The target was a bacterial MPN domain-containing protein.

Target sequence: MPRRREHSPYQLPLELGRPAHEPTSVYRALLENLATPQETSRFVRVVPEEVVVRSPADAAAHLLRRIFTPLEQLDQEELWVLLFSTRQRLTHEVLLYRGTLDSVPIRPAEAFKEAVRVNAAAILLAHNHPSGDPAPSSQDVQLTEVVGQAGRLLSIPLLDHLVIGHGRWVSLREQGLALKGR

Starting binder sequence: MSEETRRLLEQALQMIRDGVPDEETFAFLHENDVDPEDAMSFFLAQGDPDLVQFFKIWILGRLERGELLNQ

All structures and binding effects described here were predicted by a model, and none was measured in an experiment.

The first design carried the binder mutations R62Y and L63I. R62 had formed a backbone hydrogen bond to target Y27, and L63 had rested against target A109, A150 and L154. The pair was predicted to be neutral, and the starting binder remained the parent. Y62 only grazed Y27, while I63 kept the leucine's partners and added target L153. Gains and losses around the interface may have cancelled.

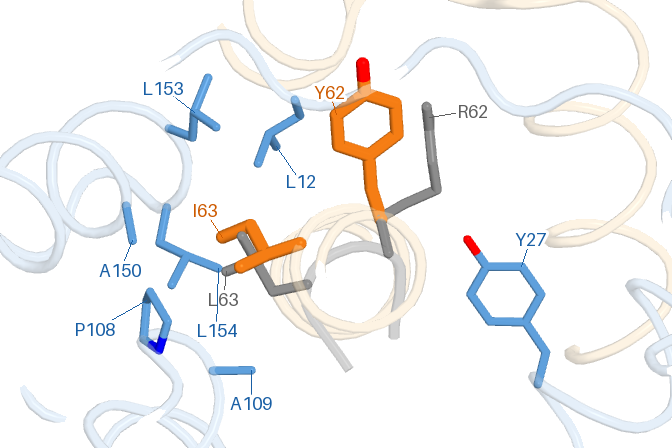
R62Y and L63I near target Y27, A109, A150, L153 and L154, with the old binder laid onto the new pose, old side chains gray, new ones orange and target residues blue. In every panel, a dashed line is a polar contact in that particular model; the text goes by what most predictions agree on, which may be fewer bonds.

Next came S41A and F55Y in the binder, where S41 had no steady target contact and F55 just brushed target L153. The predicted effect was positive, and this design became the parent. A41 made no lasting contact either, but Y55 packed against L153 and hydrogen-bonded to its backbone. Tyrosine's added hydroxyl offered a plausible explanation, although the mutations were never tested apart.

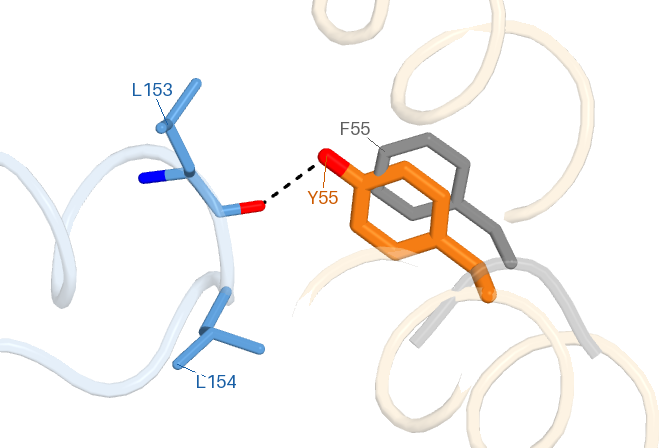
F55Y beside target L153 and L154.

M40I and W58Y altered a methionine lightly touching target R152, L153 and S155, and a tryptophan that met target Y27 through packing and a backbone hydrogen bond. Together they were expected to hurt. The binder shifted, and although I40 reached target L154, Y58 scarcely met Y27 and binder Y55 lost its hydrogen bond. The smaller ring may have supported Y27 less well.

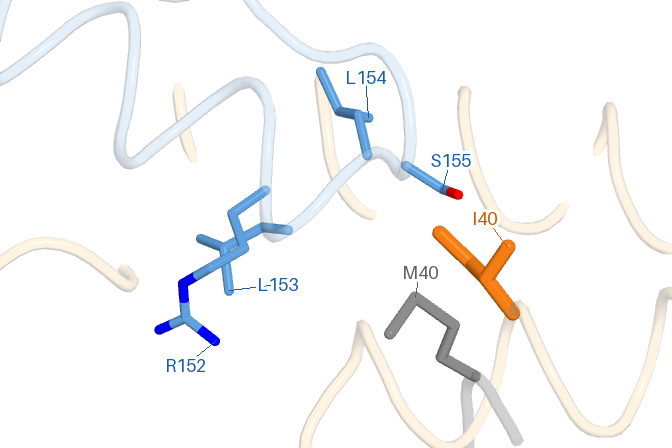
M40I among target R152, L153, L154 and S155.

F26M and K56I replaced binder side chains lying against target Y27 and L31, and target V116 and I156, respectively. The result was predicted to be strongly deleterious. No reliable pose emerged, so contacts could not show whether losing the ring or the long, charged lysine mattered more.

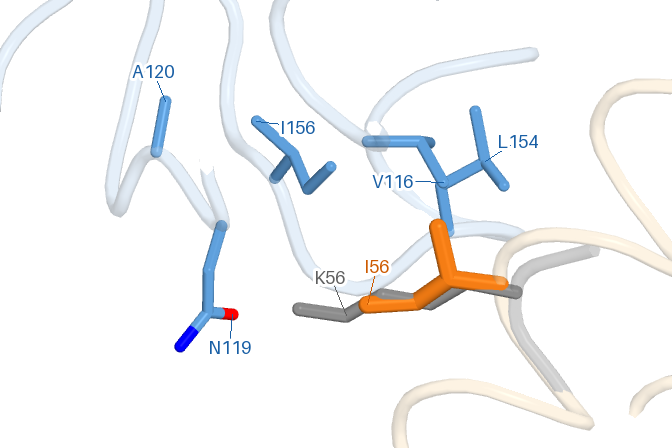
K56I laid onto the parent's pose near target V116, N119, L154 and I156.

Another design combined F26Q, at the ring packed against target Y27 and L31, with A27G, at an alanine grazing target P23 and T24. It was inferior by the score. Neither new residue held a steady contact, and the binder moved. Polar glutamine probably covered this surface poorly, while glycine may have loosened the second helix.

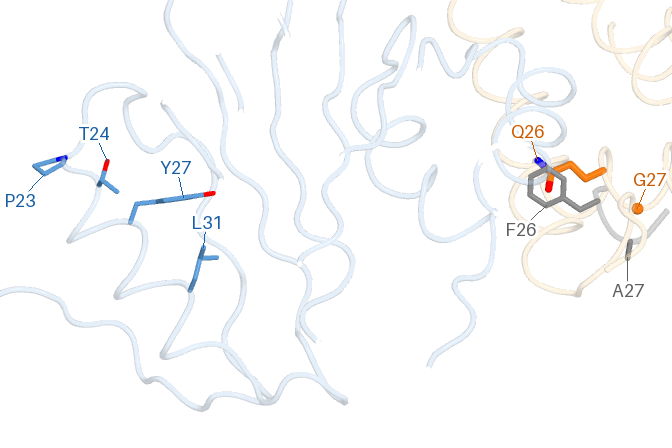
F26Q and A27G with target P23, T24, Y27 and L31.

In the design with D50E and K56F, the original aspartate had no regular partner and the lysine adjoined target V116 and I156. The predicted effect was strongly negative. E50 brushed target H21, and F56 packed on target V116 and L154 in an altered pose that parted binder E23 and F26 from target Y27. A rigid, nonpolar ring may have been a poor substitute for a flexible, charged chain.

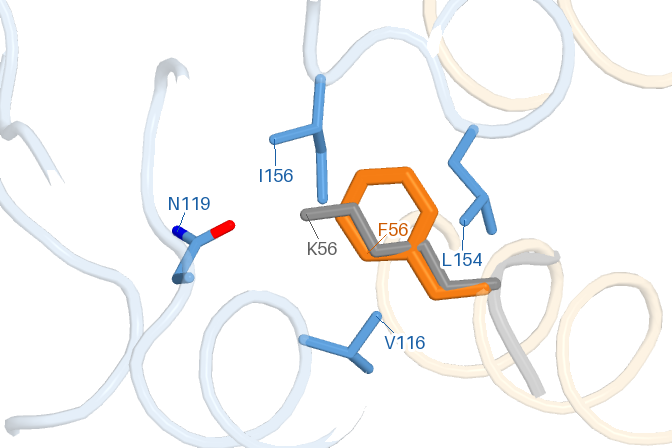
K56F near target V116, N119, L154 and I156, with the old binder laid onto the new pose.

P36D and L68Q changed two binder neighbors of target L153, which the proline grazed and the leucine packed against. The model expected them to hurt. In a shifted pose D36 settled against L153, but Q68 had no steady partner and binder L69 left target Q149. The tail may have lost a hydrophobic foothold.

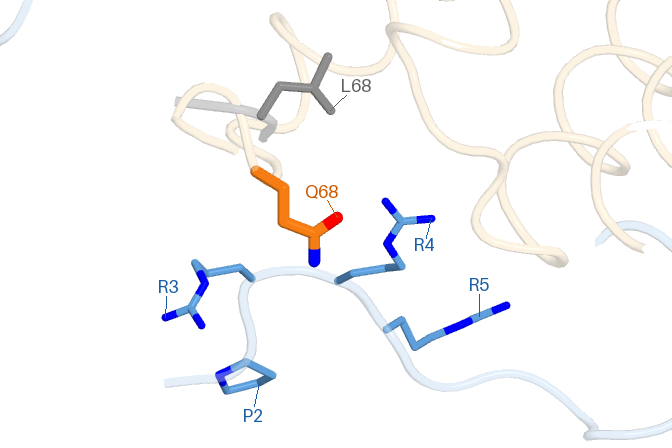
L68Q near target P2, R3, R4 and R5, with the old binder laid onto the new pose.

I16A shortened a binder residue with no steady target contact, while K56T replaced the lysine beside target V116 and I156. This design was far inferior by the score. T56 touched target V116 and L154, but the pose changed and binder Q53 lost its hydrogen bond to V116. Threonine may have lacked lysine's reach and charge, and A16 may have weakened the binder's core.

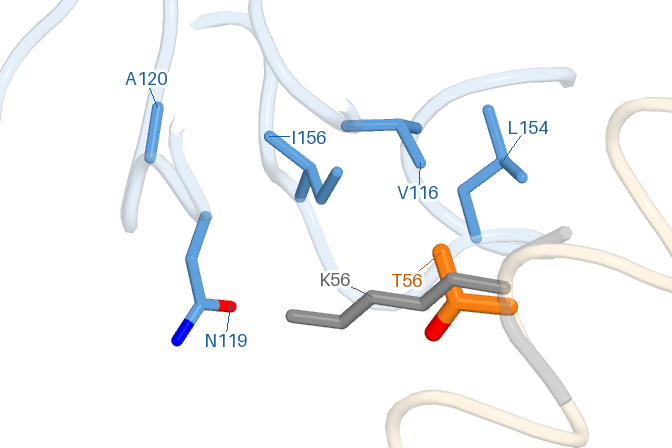
K56T near target V116, N119, L154 and I156.

E23R and E64F removed two binder glutamates. E23 had lain against target T24 and Y27, while E64 formed salt bridges with target R107 and K113 and a backbone hydrogen bond to R107, close to the like-charged target E110. The combination was predicted to be deleterious. The binder shifted and R23 found no steady partner. F64 kept the backbone bond and packed on target L34, R107, A109 and E110, which apparently did not repay the lost salt bridges and other contacts.

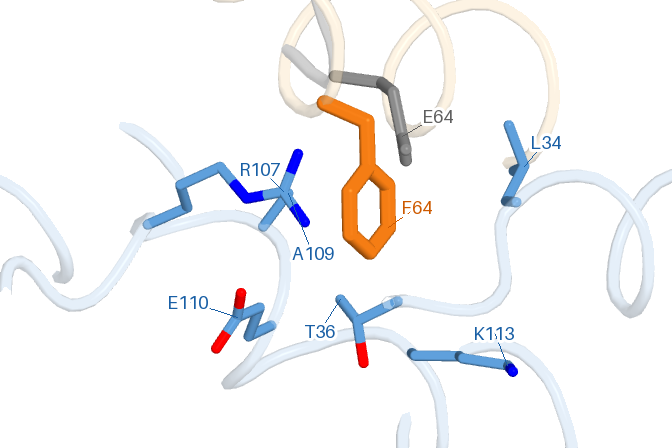
E64F near target L34, R107, A109, E110 and K113, with the old binder laid onto the new pose.

P21N changed a binder loop residue without lasting target contacts, and L60F enlarged a leucine nestled among target L30, A109, F112, K113 and V116. Their predicted effect was negative. F60 exchanged L30 for target L34, and binder F26 and K56 lost packing as the pose moved. The ring may have been too bulky for this pocket.

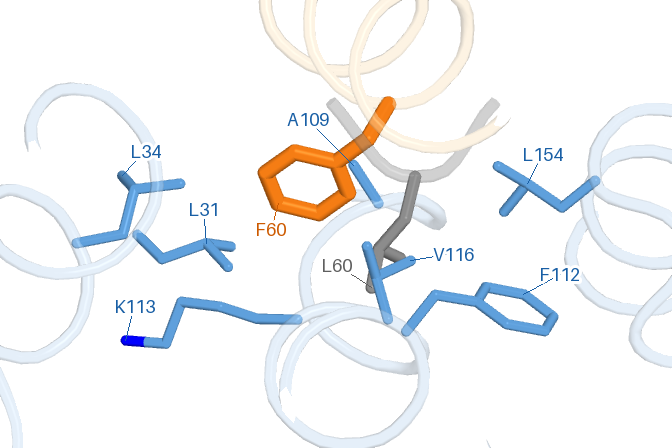
L60F among target L34, A109, F112, K113 and V116.

L60M revisited the leucine in that pocket, alongside L44S at a binder position with no steady target contact. The design was predicted to be neutral, and the parent was retained. M60 kept most of the leucine's partners, trading target L30 for L154. A flexible hydrophobic chain of similar size seemed to fit.

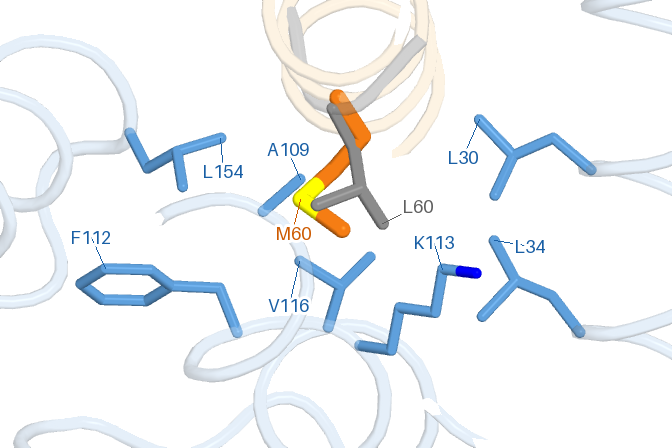
L60M among target L30, A109, F112, K113, V116 and L154.

A27K and F54D introduced charges where the binder's alanine had skimmed target P23 and T24 and its phenylalanine had no regular target partner. They were expected to hurt badly. K27 held no contact, D54 grazed target R5 and P9, and a changed pose separated binder F26 from target Y27 and L31. Since neither old residue contributed much directly, damage to the binder's own packing was a possible cause.

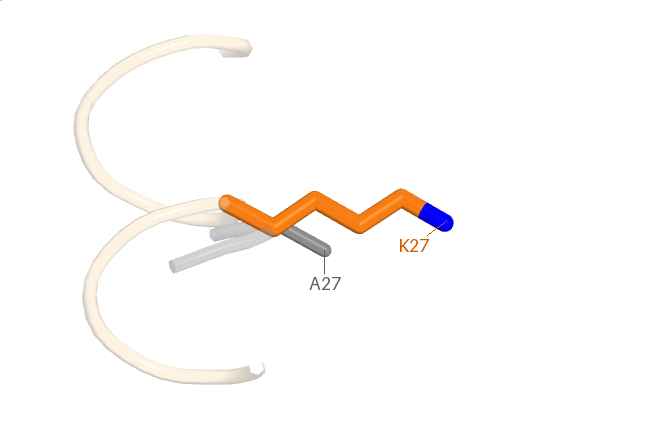
A27K with the old binder laid onto the new pose and no target residue close enough to draw.

E23W and I57F placed aromatic rings where the binder had packed on target T24 and Y27, and on target L30, L31 and L34, respectively. The predicted effect was strongly negative. W23 added target R28, F57 traded L30 for target V116, and binder Y55 lost its packing on target L153. Crowding was possible, but these modest changes did not explain so large a decline.

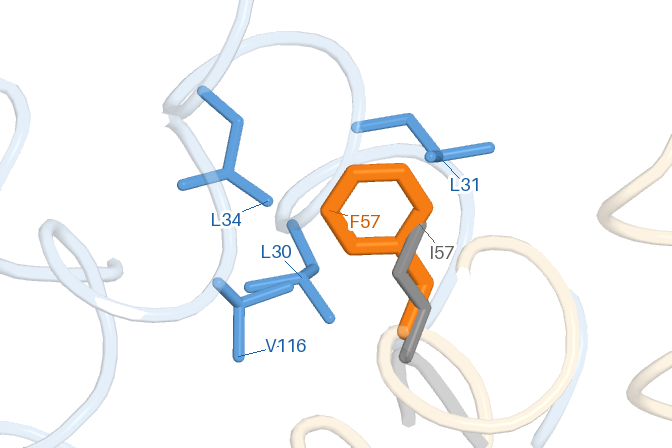
I57F beside target L30, L31, L34 and V116.

D18N changed a binder residue lacking steady target contacts, and K56R replaced the lysine against target V116 and I156. The pair was predicted to be beneficial and was carried forward in a new parent. N18 still had no regular partner. R56 kept the lysine's contacts, packed on target L154 and hydrogen-bonded to the backbone of target L154 and S155. Arginine's long chain and guanidinium group probably suited this helix end, where backbone carbonyls tend to be exposed, though D18N may also have contributed.

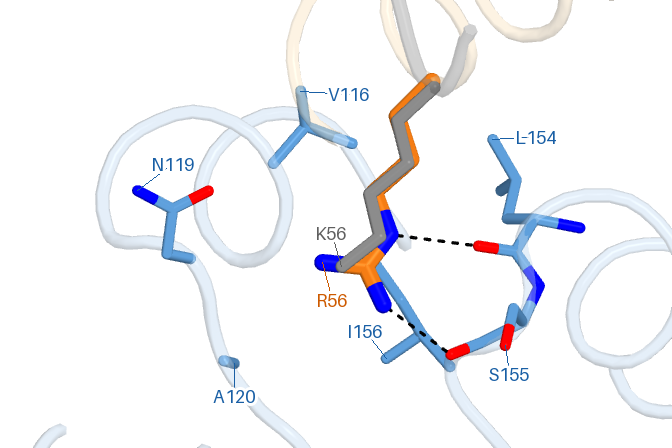
K56R with target V116, L154, S155 and I156.

E64D and R65W followed. In the new parent, E64 touched target A109 and formed a salt bridge with target K113 near E110, while R65 lay against target P23 and V26. This design was inferior by the score. W65 kept the same partners, whereas D64 turned to target R107 for a salt bridge and a backbone hydrogen bond. The shorter acid may have been unable to reach K113.

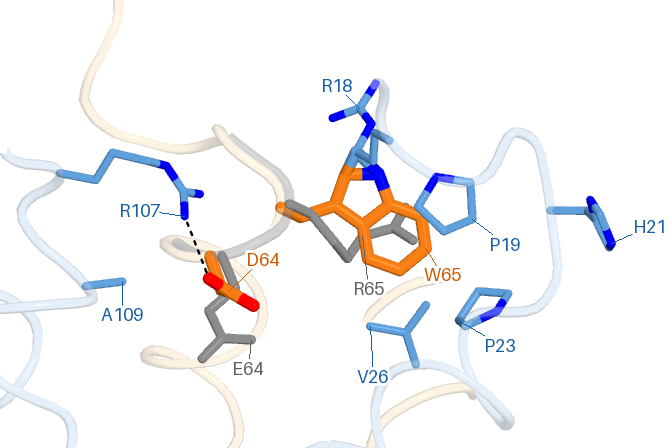
E64D and R65W near target P23, V26, R107 and A109.

E23N and I59F altered a glutamate now only brushing target T24, R28 and L31, and an isoleucine packed on target L153 and L154. They were predicted to be deleterious. N23 hydrogen-bonded to the T24 backbone and packed on target Y27 and R28. F59 kept the isoleucine's partners, but binder L68 and L69 lost contact with target L153 and P108, respectively. The larger ring may have displaced the tail.

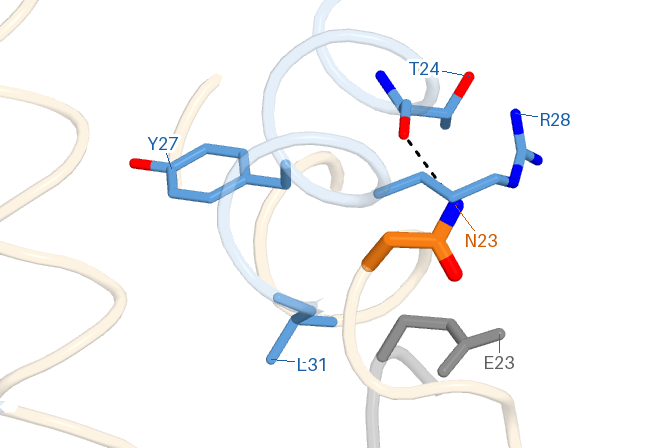
E23N near target T24, Y27, R28 and L31.

E23D shortened that lightly engaged glutamate, while L60Q replaced the leucine among target L30, A109, F112, K113 and V116. The design was far inferior by the score. The model could not place it with confidence, leaving no contacts to interpret. Burying a polar amide in a largely hydrophobic pocket was the likelier cause, though it was not isolated.

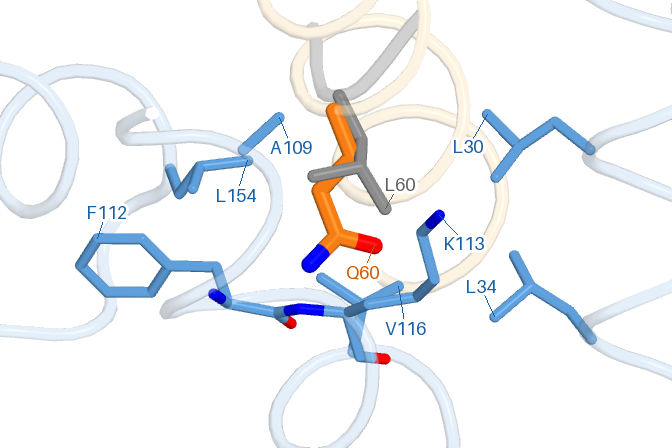
L60Q laid onto the parent's pose among target L30, A109, F112, K113 and V116.

The best design overall carried D18N, S41A, F55Y and K56R. It was far superior to the starting binder by the score, and its interface was predicted with confidence.

Final binder sequence: MSEETRRLLEQALQMIRNGVPDEETFAFLHENDVDPEDAMAFFLAQGDPDLVQFYRIWILGRLERGELLNQ

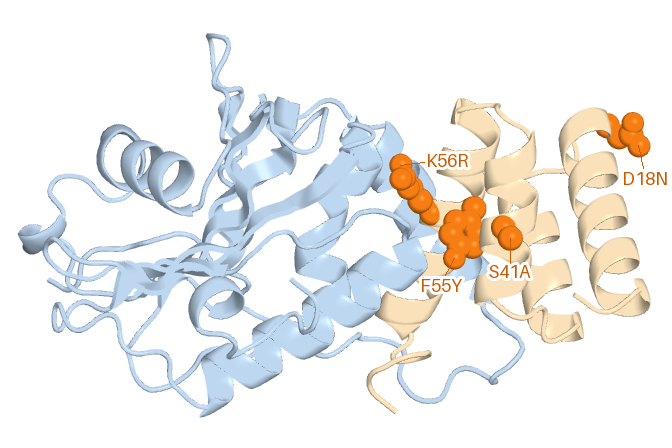
The final complex, with the target pale blue, the binder pale orange and the side chains changed by D18N, S41A, F55Y and K56R as orange spheres.

The predictions favored a binder whose fourth helix laid medium-sized hydrophobic side chains on the target: I57 against target L30, L31 and L34, I59 against target L153 and L154, and leucine or methionine at 60 against target A109, F112 and V116. Binder F26 and W58 covered target Y27, and L68 and L69 held the tail against the target. At the edge of this patch, the preferred designs offered hydrogen bonds to the backbone of target L153 to S155 through tyrosine at 55 and arginine at 56, and kept glutamate at 64 beside target K113.

Because mutations came in pairs, individual attributions remained inferences. With that limit, the predictions argued against phenylalanine at binder positions 57, 59 and 60, glutamine at 60 or 68, short or purely hydrophobic residues at 56, and giving up F26, F54 or W58. No design replacing binder E23 was favored, even when the new residue touched more of the target.